Sequence variants of a minibinder against a cupin family protein

The target is a quercetin dioxygenase-like cupin family protein from Bacteroidota.

Target sequence: MSTPINHYTDVLKNEVIVFNPGEGEILEIAGNKITLKVTSEISNNQMGVYEILLQPGTVGAQLHYHRYMDETFIVNKGTLTVQLADKTVDAVEGSVVYIPRFTPHAFRNSSDSVVVTTLIFNPGQNREGFFFGLKEILTEHPIDPSKFLKLYDKYDSVSVNPENVLPG

Starting binder sequence: FNLELFSDKTEEELFKLVEQSFDLAGDAIKEDPRTPIAFAKAKEYVREYVKDTDVTDKQVDYLVRYAFMVLLSL

The two are predicted to dock like this:
Amino acid sequence: MSTPINHYTDVLKNEVIVFNPGEGEILEIAGNKITLKVTSEISNNQMGVYEILLQPGTVGAQLHYHRYMDETFIVNKGTLTVQLADKTVDAVEGSVVYIPRFTPHAFRNSSDSVVVTTLIFNPGQNREGFFFGLKEILTEHPIDPSKFLKLYDKYDSVSVNPENVLPG
Amino acid sequence: FNLELFSDKTEEELFKLVEQSFDLAGDAIKEDPRTPIAFAKAKEYVREYVKDTDVTDKQVDYLVRYAFMVLLSL
């Protein structure tokens, strides 16, 4: 149900934020790129909206699930391969893939071309904090595996079976 | 984490194996991000790291898979 406009208390906003393709803060992670757009901070935890560019032949994420957020892909370019516990979906350009919480999933680019996909989390759960943390850990040498485990725990990621890891 | 697969290792030995496997898997990804190529290279690197030890090929495979599960987690 929508709340009617109240001329005495409502504050109407007239600021719209536009992120054109490729616009936003860019993080390069494991040879791929994630671009921060409508972050949880911007949206007051209502959602997180990011753009992922996957190089040919790369896995974006191995099999995992979330407890407190849903995940949606909108495929902007190419064909995104989404792996579920017992099947694989090839999401062509223009597809929307809605992944409810508690659903094991992985995603990858199995093609010869670049894949670009919008990634949405709802609620936001400060997901950009996860991406910043991941980049930080990957730039350290030596990599500290206990930091990865803490990052997963902090940001609502649960790994499923290492035996289901690559090559997809 | 499958602790039973590493029941022949002390906690300290296992931690070192996991830590080094993450570093070596990360190196492989940086050299070539194409996942099947990086995975094969990571196994090669971990195998070399443990060549003078009693770490088995099954344990090597698991260490690399565990590392990739976490490292490839956009």

All structures, and the effects of all sequence changes, are computed predictions rather than measurements.

The first mutant changes the binder's glutamate 19 to isoleucine and leucine 74 to histidine, and it ranks far below the start, which remains the working design. Glu19, in helix 1, only grazes the target. Leu74, the C-terminal residue, nestles against the target's Ile29, Ile34, Ile52, Gly60 and Phe131. A polar ring probably suits this greasy site poorly, but the mutant has no reliable modelled pose and the two effects cannot be separated.

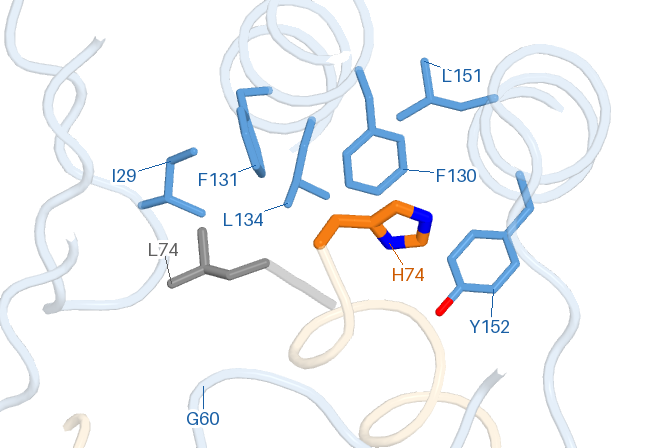
Leucine 74 to histidine is overlaid on the working design's pose, with the old side chain gray, the new one orange and target residues, including Ile29, Gly60 and Phe131, blue. Dashes in these pictures mark polar contacts in a single prediction; only those that persist from model to model count as bonds in the text.

Changing phenylalanine 22 to glycine sharply decreases predicted affinity. From helix 1, the ring rests on the target's Ile143, Pro145 and Phe148. Glycine offers nothing to cover this nonpolar patch and also tends to loosen helices, so either effect could explain the drop.

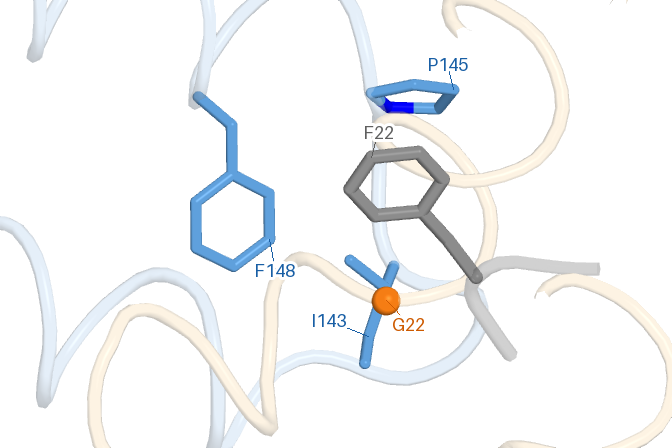
Phenylalanine 22 to glycine is overlaid near target residues Ile143, Pro145 and Phe148.

A mutant combining aspartate 23 to valine with phenylalanine 68 to tyrosine comes out behind in the prediction. Asp23 touches the target's Pro142 and hydrogen bonds to the backbone of its Ile143, while Phe68, in helix 3, merely brushes the target's Gln62 and Val165. Valine's side chain cannot make that bond, a plausible cost, although the tyrosine may also contribute.

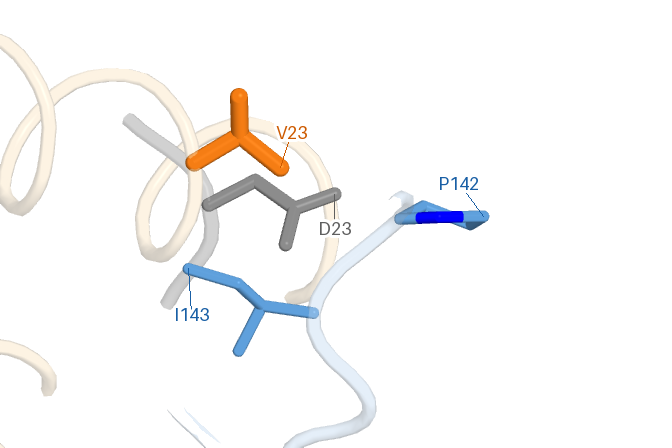
Aspartate 23 to valine is shown beside target residues Pro142 and Ile143.

Pairing phenylalanine 68 to tyrosine with leucine 74 to valine is predicted to be very harmful. The tyrosine is shared with the previous mutant, so the steeper fall casts suspicion on position 74. Valine is hydrophobic but may be too short to reach the target's cluster of isoleucines. There is no trustworthy pose to confirm this.

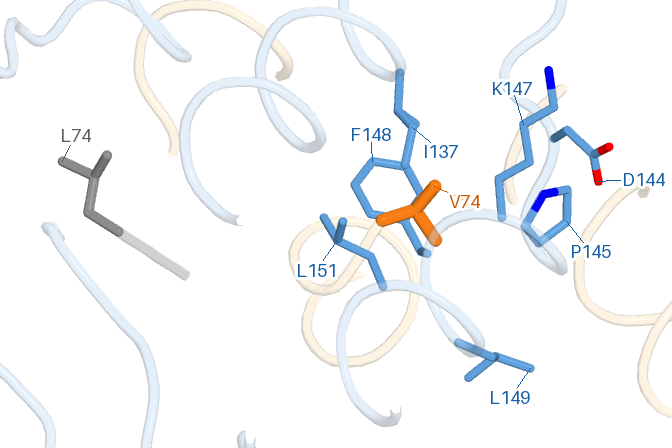
Leucine 74 to valine is overlaid with target residues including Pro145, Phe148 and Leu149.

With serine 73 changed to glycine, the binder ranks much lower. Ser73 lies in the tail after helix 3, against the target's Tyr152. Glycine removes the side chain and adds flexibility, which may make the neighbouring Leu74 harder to hold in place.

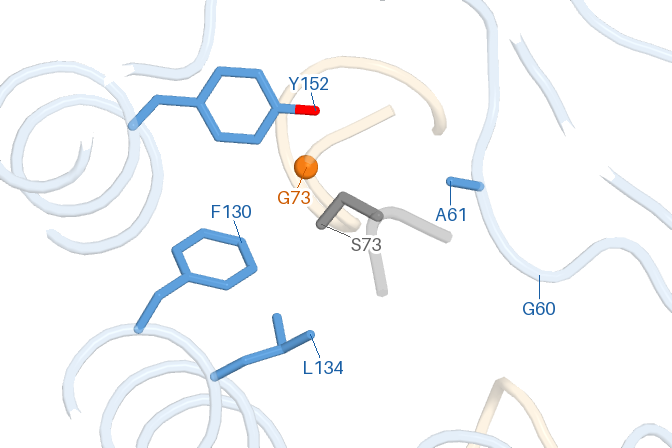
Serine 73 to glycine is overlaid near target residues including Gly60, Ala61 and Tyr152.

Leucine 74 to alanine, made alone, causes a large decrease in predicted affinity. Alanine could in principle keep leucine's backbone hydrogen bond with the target's Gly60, but its methyl group cannot fill the same space. This suggests that the hydrophobic bulk of the side chain helps anchor the tail.

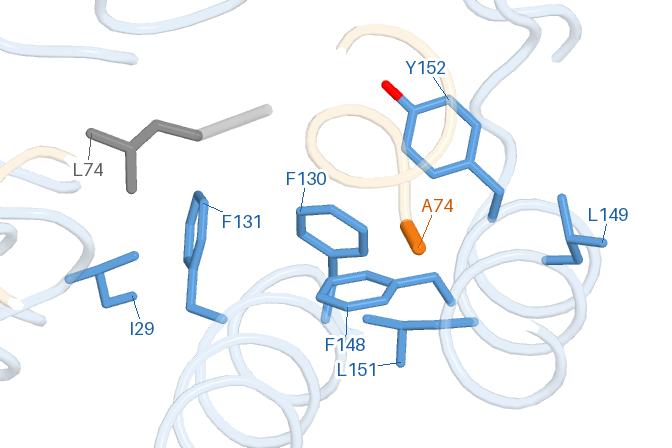
Leucine 74 to alanine is overlaid with target residues including Ile29, Phe130 and Phe131.

Tyrosine 66 to phenylalanine together with serine 73 to tryptophan comes out far behind in the prediction. The first replacement takes a hydroxyl off a helix 3 ring that lies on the target's Pro162. The second puts a very large ring where serine meets the target's Tyr152. Crowding at the tail is a reasonable guess, but neither replacement is tested alone.

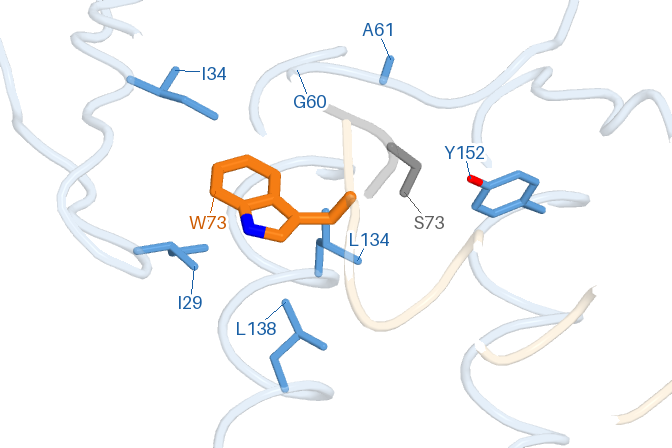
Serine 73 to tryptophan is shown with target residues including Ala61, Leu134 and Tyr152.

Changing valine 70 to phenylalanine greatly increases predicted affinity. From helix 3, valine reaches only the target's Phe148, whereas phenylalanine also meets Leu149 and Tyr152. The larger ring appears to cover an aromatic and aliphatic surface that valine leaves partly open. This mutant becomes the working design.

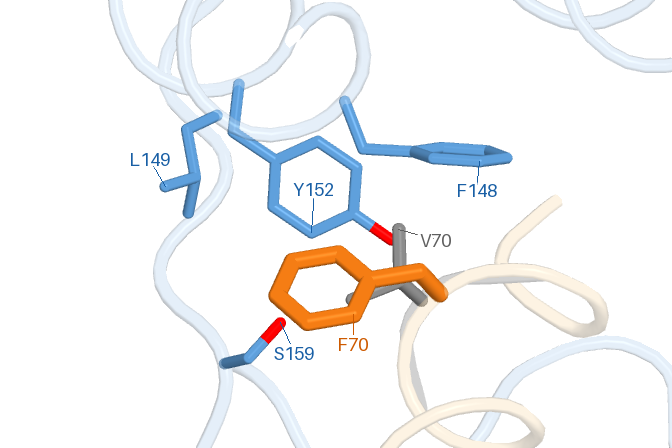
Valine 70 to phenylalanine is shown with target residues Phe148, Leu149, Tyr152 and Ser159.

The next mutant adds glycine 26 to tyrosine and leucine 72 to glutamine, and it ranks higher. Gly26, in helix 1, hardly reaches the target's Ile143, while tyrosine lies against that residue, Ala30 and Leu138. In the binder's tail, Gln72 keeps leucine's contact with the target's Val59 and its backbone hydrogen bond with Gln62, then adds a side-chain bond to the same glutamine. The extra packing, the extra bond or both may help, and both replacements are carried forward.

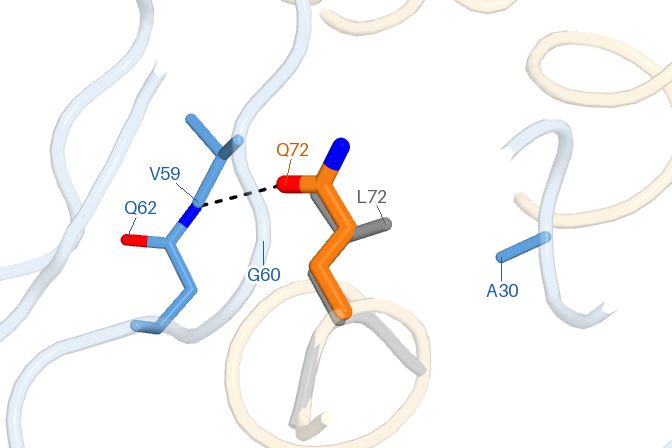
Leucine 72 to glutamine is shown with target residues Ala30, Val59, Gly60 and Gln62.

Aspartate 23 to threonine combined with proline 36 to serine comes out ahead in the prediction. Thr23 preserves the contact with the target's Pro142 and the bond to the Ile143 backbone, and also touches His141. Ser36, in helix 2, still meets the target's Gly168 and gains a backbone hydrogen bond with Pro167, plausibly because serine has the amide hydrogen that proline lacks. Elsewhere, the binder's Asp27 gains a bond to His141, and contact with the target's Ala30 passes from the binder's Tyr26 and Ile29 to its Pro33. The credit cannot be divided, and the pair joins the working design.

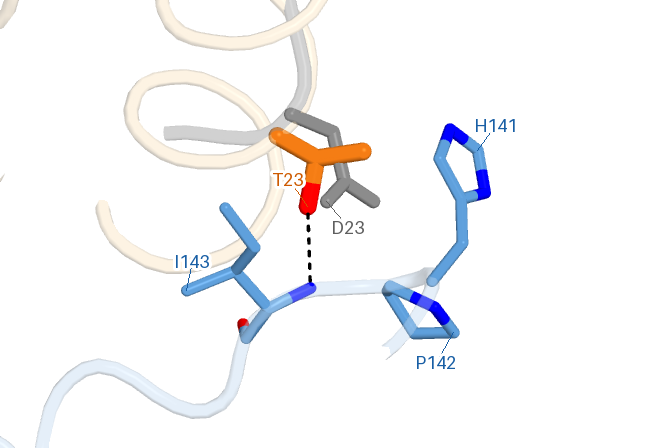
Aspartate 23 to threonine is shown with target residues His141, Pro142 and Ile143.

On this background, leucine 74 to glutamine is predicted to be strongly harmful. Leu74 now contacts just Ile34 and Gly60 of the target, yet it remains sensitive to change. Glutamine has ample length, so its polar amide is the likelier problem at this nonpolar site. Leucine stays.

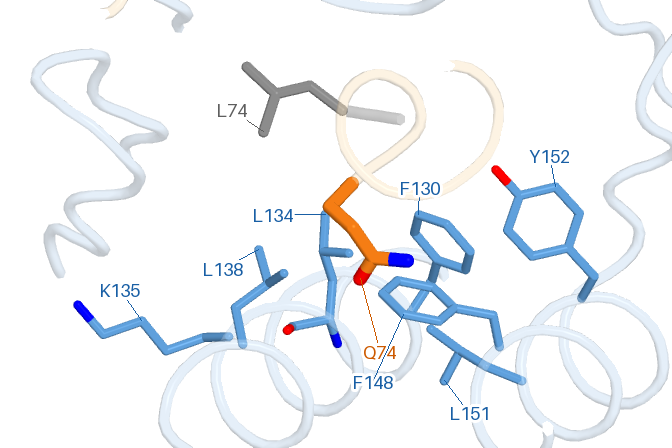
Leucine 74 to glutamine is overlaid with target residues including Phe130, Leu134 and Leu138.

Predicted affinity decreases steeply when threonine 35 changes to methionine. At the start of helix 2, Thr35 sits against the target's Val59 and Pro167, bonding through its backbone to Gly57 and through its hydroxyl to the Val59 backbone. Methionine lacks the hydroxyl and is longer, so it probably disrupts this close fit.

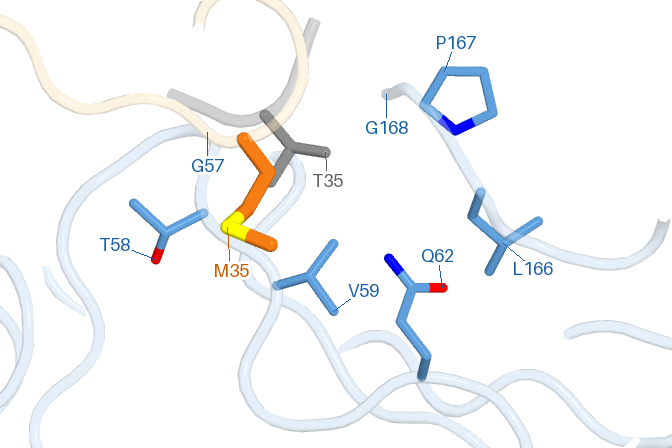
Threonine 35 to methionine is overlaid near target residues including Gly57, Val59 and Pro167.

A mutant with threonine 23 to phenylalanine and phenylalanine 70 to valine ranks far lower than the working design. Phe23 touches the target's Pro142 and Ile143 but loses the hydrogen bond and the His141 contact, and the binder's Val18 and Glu19 lose their packing nearby. Val70 keeps the target's Phe148 and bonds through its backbone to Tyr152, but gives up packing against Leu149, Tyr152 and Ser159. The earlier single replacement at 70 suggests that losing this ring explains at least part of the fall.

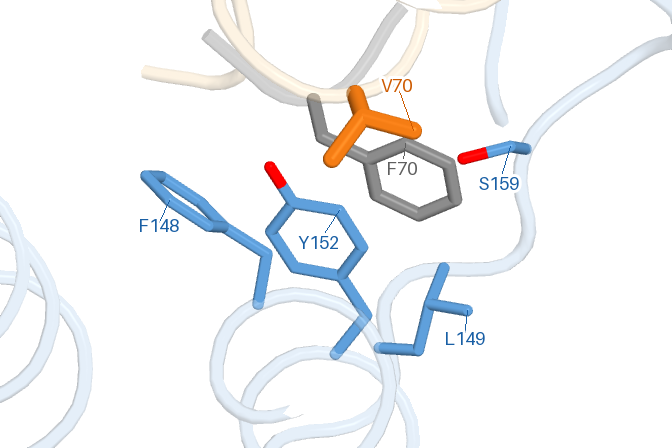
Phenylalanine 70 to valine is shown with target residues Phe148, Leu149, Tyr152 and Ser159.

Aspartate 27 to tyrosine with arginine 34 to methionine comes out behind in the prediction. Tyr27 still hydrogen bonds to the target's His141 and now leans on it too, while Met34, in the loop after helix 1, touches the target's Gly57 as arginine does. These contacts do not explain the result. Several neighbours shift, and the binder's Thr23 loses its packing on His141 and Pro142, so the cost may be indirect. Neither replacement is kept.

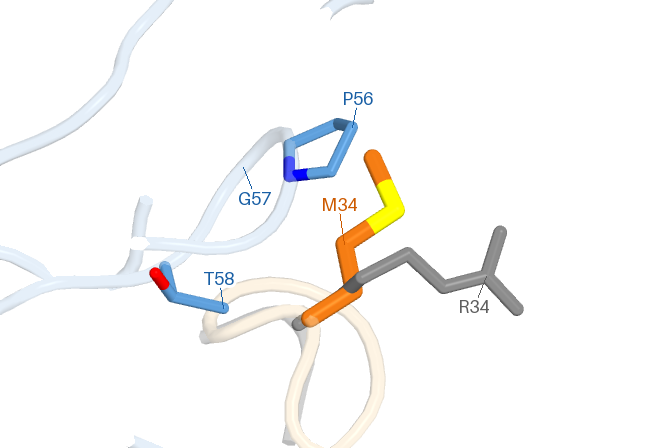
Arginine 34 to methionine is shown with target residues Pro56, Gly57 and Thr58.

Leucine 74 to methionine is predicted to be harmless, ranking about level with the working design. Methionine retains the contacts with the target's Ile34 and Gly60, including the backbone bond, and also reaches Asn32 and Ile52. A nonpolar side chain of similar size seems able to stand in for leucine, but the added contacts bring no clear advantage, and leucine is retained.

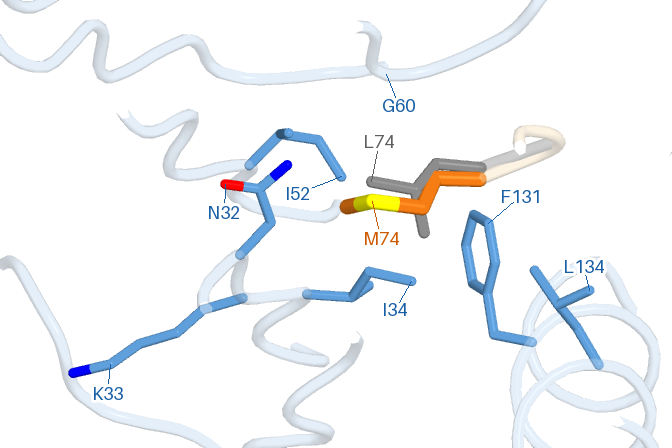
Leucine 74 to methionine is shown with target residues including Asn32, Ile34, Ile52 and Gly60.

The best design overall carries aspartate 23 to threonine, glycine 26 to tyrosine, proline 36 to serine, valine 70 to phenylalanine and leucine 72 to glutamine. It ranks far higher than the start, and its interface is modelled with confidence.

Final binder sequence: FNLELFSDKTEEELFKLVEQSFTLAYDAIKEDPRTSIAFAKAKEYVREYVKDTDVTDKQVDYLVRYAFMFLQSL

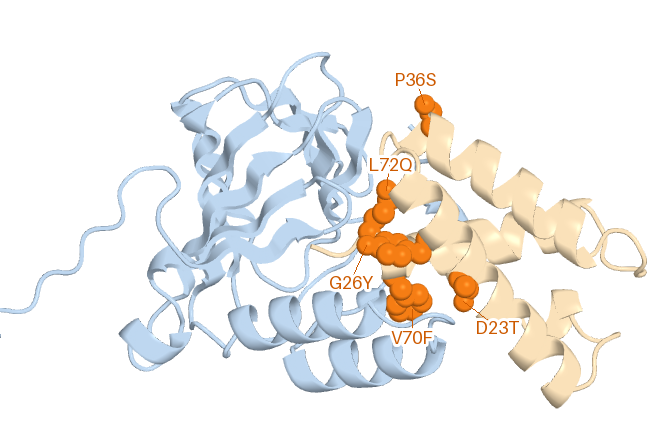
The whole final complex is shown with the target pale blue, the binder pale orange and the side chains that differ from the start as orange spheres.

Against this target, the predictions favor substantial hydrophobic side chains at binder positions 22, 70 and 74. Phenylalanines at 22 and 70 cover the surface around the target's Phe148, and leucine or methionine at 74 fits beside its Ile34 and Gly60. They also favor small hydroxyl-bearing residues: threonine at 35 bonds to the target's backbone, and serine at 73 bonds to its Tyr152 in the final design. The binder's Tyr26 with Gln72, and Thr23 with Ser36, add packing and hydrogen bonds, although they are supported only as pairs.

The predictions argue against glycine at 22 or 73, valine at 70, methionine at 35, and short or polar side chains at 74. Less certainly, since the evidence comes from double mutants, they disfavor a bulky residue at 73 and side chains at 23 that cannot hydrogen bond to the target's backbone.